# Fitting a nanobody to a hydrogenase maturation protease

The site on this bacterial hydrogenase maturation protease posed a mixed chemical problem. Greasy helical side chains lay beside charged residues and polar loops, so a binder had to cover the former without stranding the latter.

Target sequence: MSSRGDKLIFGLGNPILSDDSLGIRVVERLMAEHRDNGVVFETGSIGGFRILDVINGFKEVVFVDSTPGENPGSFKKLGLEDLSHSWHLTSPHTINLYTAIHLGNRLGMEMPEDIRIYVMEVNPNQEFGEELSDEVKKNIDSFVEFIKKEELGG

Starting nanobody sequence: QVQLVESGGGLVQAGDSLTLSCAASGRTSSIQESGWFRQHPGKEREFVASIDSATGSTYYADSVKGRFTISRDDVKNMVYLQMNSLKPEDTAVYYCAALAPIDPSNPYDLDVYWGQGTQVTVSS

Structure prediction before any mutation:
């Protein structure tokens, strides 16, 4: 039940698991650089049911997440249709997100018209800690700029 | 494969407390998340609260934070919603929900199982 804006950018992750915090950190950087009205920034580790409360009432929703993969530091943009292929293999956050979005549609909730997901691949073996890996550190600036260009510079 | 039955609804006055219960049966060990939704007259269902089966982490809609508490009893396969300081705007049909695999061989193909709902009415 958000009535504040048309667009939400949500950073997914776990702040105490090194590279799994990537989505949170990226969105925190975007928020620090872009405080304009009309775009709401949130971060967190969320379950499938909670995400319905978070996204309800927004026209556009952008998720930022990390995913285990063979090429840490590489990143891409996904649509909702891509979730059933890419996300099956790689992220618990994403599986819950996919289910929650489809549930919201089945319930007739005010779901976003457009959903976009940005992911960076990270090492599958995550450790407790707040430090990002070297591969993520090398690529995080490019990832932030990519998202900023696609979502905030237009 | 998962069946949910709510109980505990009723008519109360503003300021009162009420506890809703949800009994789960069937493949209850496959439930990944449990929650409560509510539907106001003429409106869509909205999220109220949830609890993660593995971690026990709880989440609440802003409209109920500080007043409602979700909890569970894994031995009895029960999920509860303690509702305190009830307001007329809490009037709704409350639904128990469980997120679980449709097919145990594919844990990524999840669906939501619903109870039949229980009416809560808060008069002023």
């Amino acid at each position: 039940m958000s009535s504040r804006g048309d667009k939400l950018i949500f950073g997914l992750g776990n702040p105490i698991l090194s590279d799994d915090s990537l989505g949170i950190r990226v969105v925190e950087r975007l928020m620090a650089e872009h405080r304009d009205n009309g775009v709401v920034f949130e971060t967190g580790s969320i379950g499938g049911f909670r995400i319905l409360d978070v996204i309800n009432g927004f026209k556009e929703v952008v998720f930022v997440d990390s995913t285990p993969g063979e090429n840490p530091g590489s990143f891409k943009k996904l649509g909702l249709e891509d979730l059933s292929h890419s996300w099956h293999l790689t992220s618990p956050h994403t599986i819950n997100l996919y289910t929650a979005i489809h549930l919201g549609n089945r319930l007739g909730m005010e779901m976003p018209e457009d959903i976009r997901i940005y992911v960076m691949e990270v090492n599958p073996n995550q450790e407790f800690g707040e430090e990002l890996s070297d591969e993520v550190k090398k690529n995080i600036d490019s990832f932030v700029e990519f998202i900023k260009k696609e979502e905030l510079g237009g | 494969q998962v069946q949910l039955v709510e109980s505990g609804g009723g008519l109360v006055q503003a300021g009162d407390s009420l506890t809703l219960s949800c009994a789960a049966s069937g493949r209850t060990s496959s439930i990944q998340e449990s929650g409560w939704f509510r539907q106001h007259p003429g409106k869509e269902r909205e999220f109220v609260a949830s609890i993660d089966s593995a971690t026990g982490s709880t989440y609440y809609a802003d409209s109920v934070k500080g007043r409602f508490t979700i909890s569970r009893d894994d031995v009895k396969n029960m999920v509860y919603l303690q509702m305190n300081s009830l307001k007329p705007e809490d009037t709704a049909v409350y639904y128990c929900a469980a997120l679980a695999p449709i097919d145990p061989s594919n844990p990524y193909d999840l669906d939501v199982y619903w109870g039949q709902g229980t009416q809560v009415t808060v008069s002023s």

All structures and effects described here were computed, not measured. Numbering is sequential along each chain and follows no antibody scheme. Changes were made only in the nanobody, always to the running best.

## Glu33Tyr/Tyr59Asn

Glu33 in CDR1 lay against target Phe49 and hydrogen-bonded to the backbone of Gly48 and Phe49, while Tyr59 in CDR2 touched target Arg50. Following these changes, predicted binding fell sharply. No reliable complex emerged. Loss of the backbone bonds was a plausible cause, though neither change was isolated.

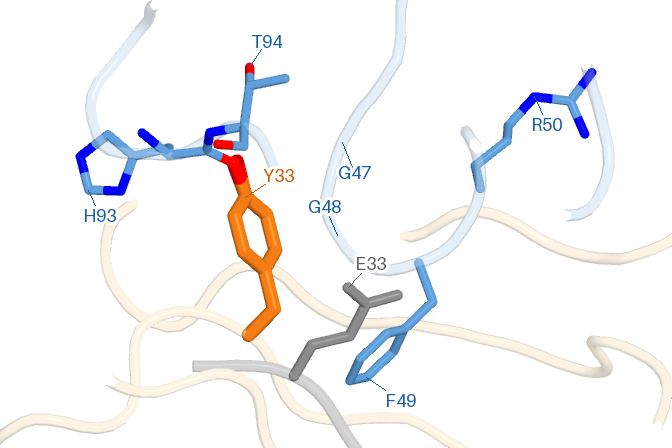
Glu33Tyr near target Gly48 and Phe49, with the old side chain gray, the new one orange and target residues blue. In every panel, a dashed line is a polar contact in that particular model; the description keeps to bonds found in a majority of the models.

## Gly35Pro/Tyr108Trp

Gly35 in CDR1 grazed target Phe49, and Tyr108 in CDR3 rested on target Ile95. Predicted binding was preserved, and the starting design stayed. The pose shifted: Pro35 met Phe49, Ser50 and Ala97 left it, and Trp108 found no steady partner. Gains and losses apparently cancelled.

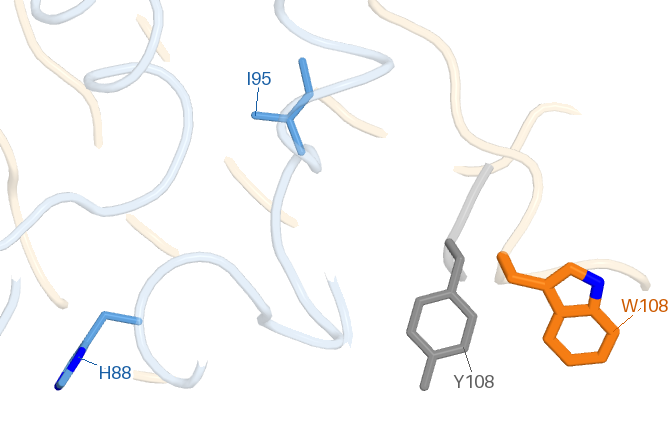
Tyr108Trp near target His88 and Ile95.

## Gln32Ser/Leu110Ile

Gln32 in CDR1 had no lasting contact, and Leu110 in CDR3 brushed target Ile95, Asn96 and Thr99. Introducing the pair raised predicted affinity, making this the running best. Ser32 hydrogen-bonded to the backbone of target His93, while Ile110 settled against His93, Thr94 and Ile95. A short hydroxyl side chain and a branched hydrocarbon seemed to suit this loop, though their shares were unknown.

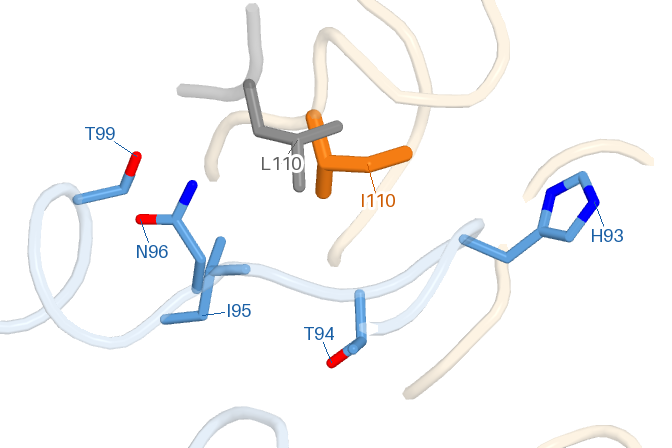
Leu110Ile beside target His93, Thr94 and Ile95.

## Ser32Thr

Ser32 touched target His93 and bonded to its backbone. Between variant and running best, neither was the better predicted binder, so serine stayed. Threonine kept both interactions, its extra methyl apparently adding nothing.

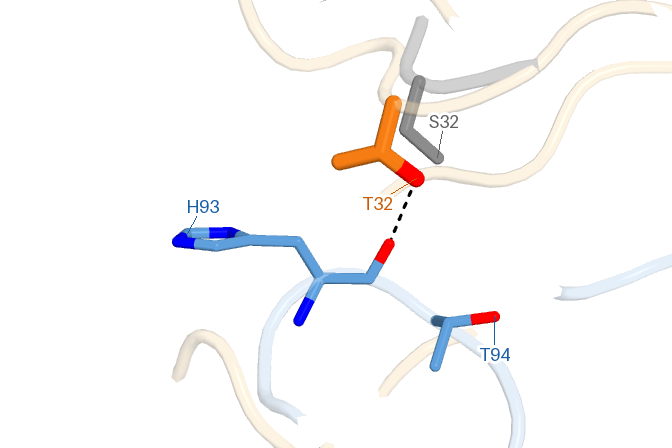
Ser32Thr beside target His93 and Thr94.

## Ala98Pro/Asp111Gly

In CDR3, Ala98 skimmed target Phe49 and Asp111 formed a salt bridge with target Arg106. The modelled interface was far worse than that of the running best. The variant could not be placed with confidence. Glycine removed the charge pairing and proline may have strained the backbone; either could have been responsible.

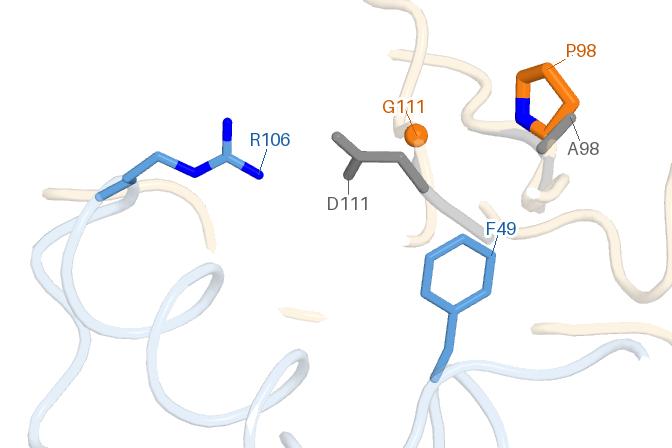
Asp111Gly and Ala98Pro laid onto the earlier pose, with target Phe49 and Arg106.

## Ala97Ile/Ala98Leu

At the base of CDR3, Ala97 lay against target Phe49, which Ala98 only grazed. Following these changes, predicted binding was greatly reduced. No dependable pose was found, perhaps because the larger side chains crowded the space for the ring.

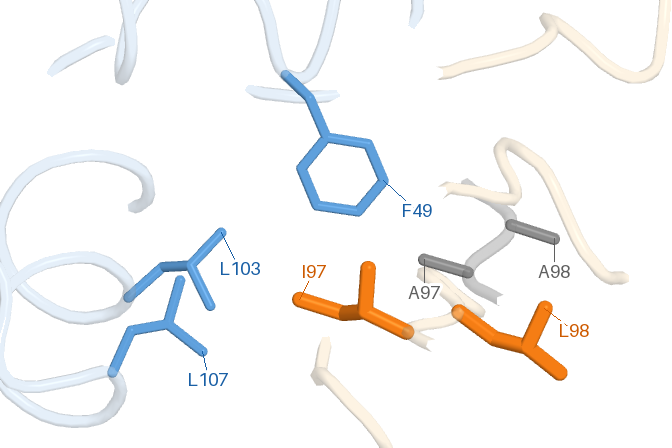
Ala97Ile and Ala98Leu near target Phe49, Leu103 and Leu107.

## Ser34Asp

Ser34 in CDR1 made slight contact with target Phe49. Computed binding was maintained, and serine was kept. Aspartate remained equally peripheral, suggesting that its charge stayed clear of the ring.

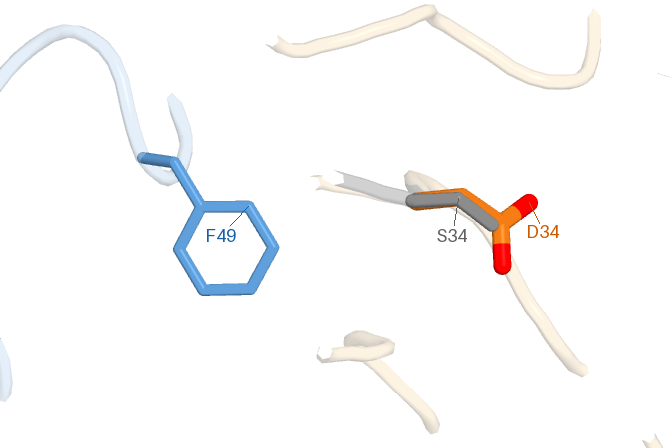
Ser34Asp near target Phe49.

## Glu33Ser

Glu33 lay along target Gly48 and Phe49, bonding to the latter's backbone. Introducing serine alone lowered predicted affinity steeply. No credible pose remained. A carboxylate is a good acceptor for backbone NH groups, and serine probably lacked both the reach and the charge to substitute.

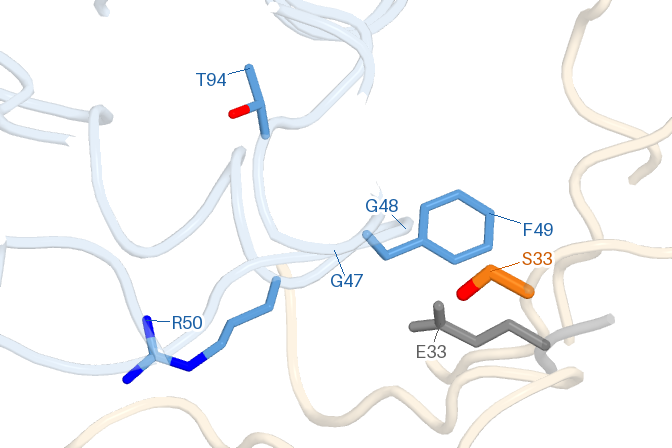
Glu33Ser beside target Gly48 and Phe49.

## Glu33Arg/Leu99Phe

Glu33 held the backbone of target Phe49, and Leu99 in CDR3 touched target Gly48, Phe49 and Ile95. Of the two designs, the running best was by far the better predicted binder. The variant had no convincing placement. Arginine replaced an acceptor with a donor, and phenylalanine may have added crowding.

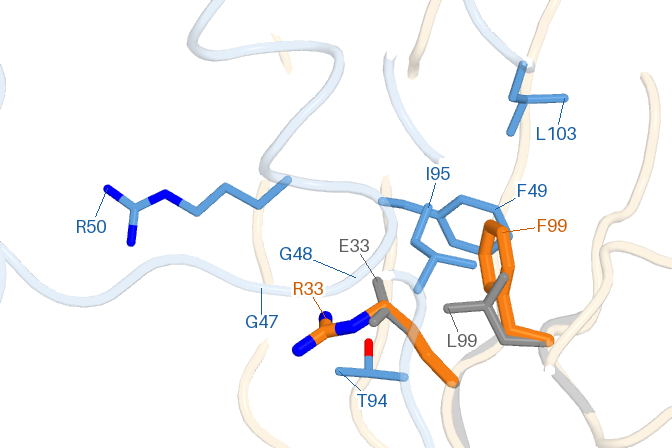
Glu33Arg and Leu99Phe laid onto the earlier pose, near target Gly48, Phe49 and Ile95.

## Tyr59Pro/Leu99Ala

Tyr59 by now touched target Arg50 and hydrogen-bonded to Asp53, while Leu99 spanned target Gly48, Phe49 and Ile95. The variant's computed interface was better, and it became the running best. Pro59 retained only Arg50 and Ala99 only Phe49, but Glu33 gained a hydrogen bond to target Thr94. Less bulk may have allowed closer seating, although the two changes were not separated.

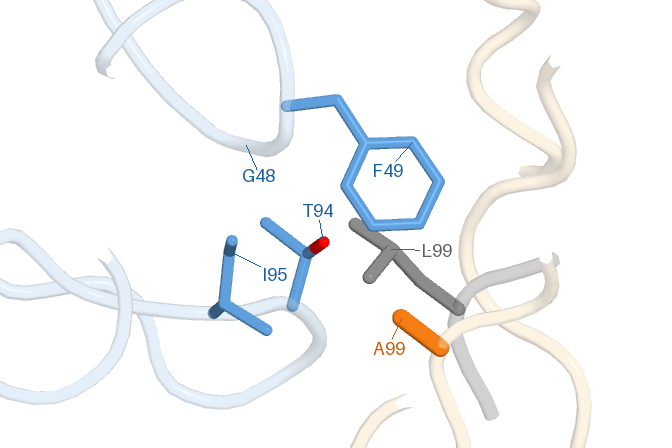
Leu99Ala among target Gly48, Phe49, Thr94 and Ile95.

## Ser32Gly/Ala98Pro

Ser32 contacted target His93 and Thr94, and Ala98 lay at the fringe of target Phe49. Following these changes, predicted binding was reduced, and both were dropped. Gly32 bonded to His93 backbone to backbone, while Pro98 lost touch with the target. Despite new loop contacts, Glu33 lost its Thr94 bond, Ala97 left Phe49 and Val112 left target Leu103, suggesting a poorer fit.

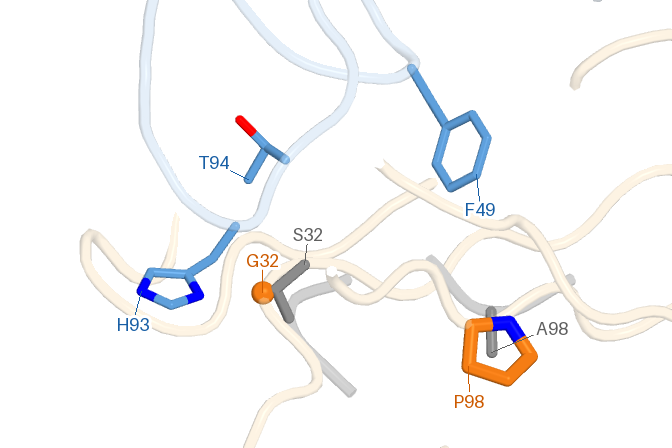
Ser32Gly and Ala98Pro with target Phe49, His93 and Thr94.

## Glu33Met/Ala97Tyr

Glu33 bonded to target Thr94 and the Phe49 backbone, and Ala97 touched Phe49. Predicted binding was severely impaired. No trustworthy complex formed. Methionine offered length without a carboxylate, and tyrosine may have taken room that Phe49 needed.

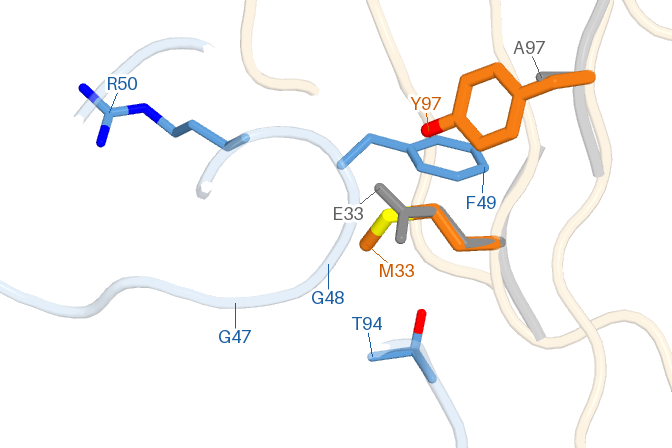
Glu33Met and Ala97Tyr laid onto the earlier pose, near target Gly48, Phe49 and Thr94.

## Val112Ala

Val112 in CDR3 contacted target Phe49 and Leu103. Introducing alanine raised predicted affinity, and the change was carried forward. Ala112 kept both partners, and Ala99 now reached target Ile95. Removing two methyl groups probably let the hydrophobic surfaces nest more closely.

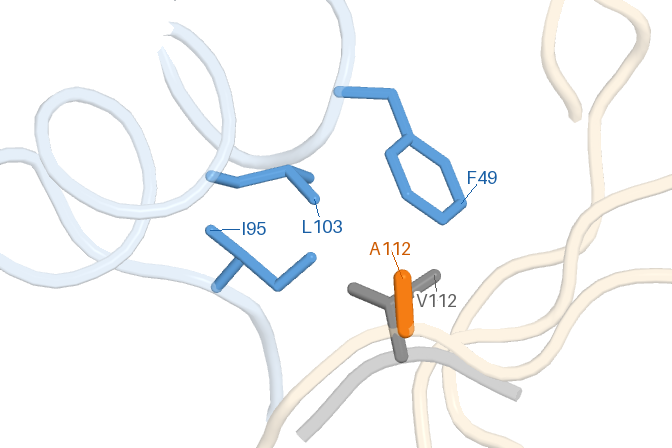
Val112Ala near target Phe49, Ile95 and Leu103.

## Asp52Arg/Ala98Thr

Asp52 in CDR2 hydrogen-bonded to target His93, while Ala98 brushed target Phe49. Of the two designs, the running best was predicted to bind better. Arg52 gave up the bond and only skimmed target Gly47, Gly48 and Thr94, while Thr98 stayed marginal. Either the charge reversal or the branching at 98 could have cost affinity.

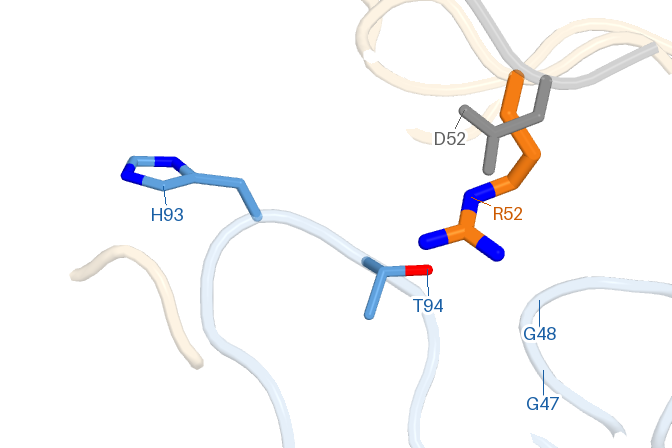
Asp52Arg near target Gly47, Gly48, His93 and Thr94.

## Ala98Leu

Ala98 had only a glancing contact with target Phe49. The modelled interface with leucine was worse, so alanine stayed. The contacts were unchanged and did not explain this; the bulk may have disturbed the nanobody's own packing.

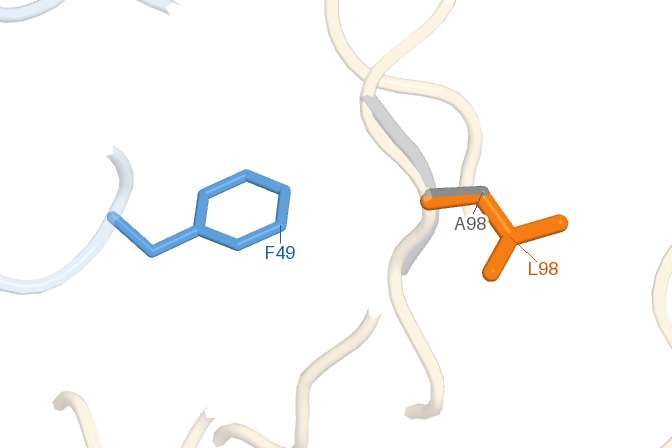
Ala98Leu near target Phe49.

## Ala98Asp

The same alanine, at the edge of target Phe49, was exchanged for an acid. Following this change, predicted binding dropped heavily. Asp98 remained marginal, while Ala99 lost target Ile95, Ser32 lost target Thr94 and other contacts appeared. The base of CDR3 seemed to tolerate added bulk poorly and negative charge still less.

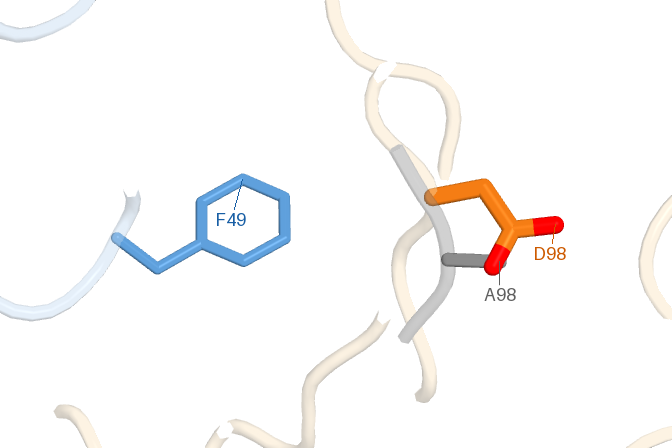
Ala98Asp near target Phe49.

## Gly35Ala/Asp52Tyr

Gly35 grazed target Phe49, and Asp52 bonded to target His93. Computed binding was preserved, leaving the running best in place. Ala35 met Phe49 as Ser50 withdrew, and Tyr52 bonded instead to the backbone of target Gly47. These looked like even trades.

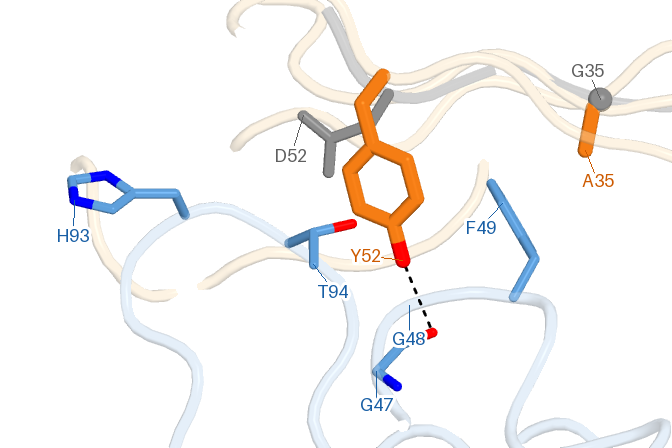
Gly35Ala and Asp52Tyr with target Gly47, Phe49 and His93.

## Ile110Ser

Ile110 rested against target His93 and Thr94. Introducing serine lowered predicted affinity, and isoleucine was retained. Ser110 merely brushed target Ile95 and Thr99, and both Ser32 and Glu33 lost their hold on Thr94. The larger side chain had probably helped position this target loop against CDR1.

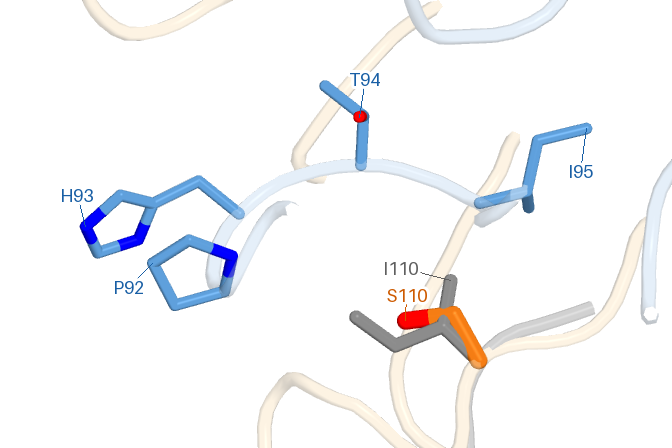
Ile110Ser beside target Pro92, His93, Thr94 and Ile95.

## The final design

The overall best carried Gln32Ser/Tyr59Pro/Leu99Ala/Leu110Ile/Val112Ala. It was predicted to bind far better than the starting nanobody, with moderate confidence in its interface.

Final sequence: QVQLVESGGGLVQAGDSLTLSCAASGRTSSISESGWFRQHPGKEREFVASIDSATGSTPYADSVKGRFTISRDDVKNMVYLQMNSLKPEDTAVYYCAAAAPIDPSNPYDIDAYWGQGTQVTVSS

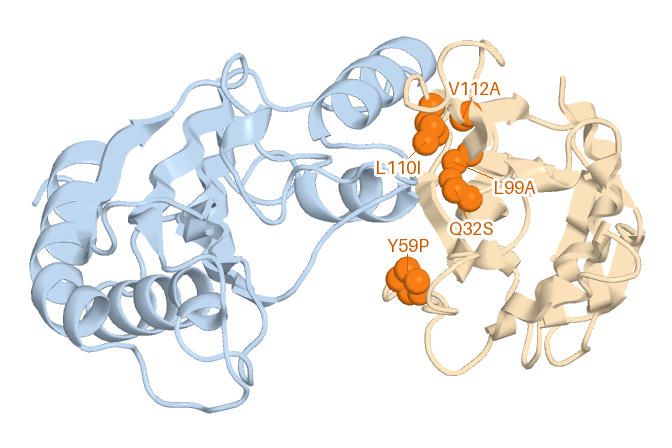
The final complex, with the target pale blue, the binder pale orange and side chains that differ from the start as orange spheres.

## What the target asked of a binder

The predictions favored a roomy hydrophobic cradle for target Phe49, formed by the binder's Phe37 and Phe47 with small side chains at 97, 99 and 112. Binder Trp114, which was never varied, covered target Leu103 and Leu107.

Around this cradle, they favored glutamate at binder position 33 for the Phe49 backbone and Thr94, serine or threonine at 32 for the His93 backbone, and isoleucine at 110 against the same target loop. Binder Asp111 paired with target Arg106, though its contribution was never isolated. Binder positions 34, 35, 52 and 108 allowed some substitutions without predicted gain.

The predictions argued against replacing the binder's Glu33 or Ala98, or shrinking Ile110 to serine. Enlarging Ala97 also looked unfavorable, although it was tried only in combination. Around target Phe49, leaving room was favored over adding bulk.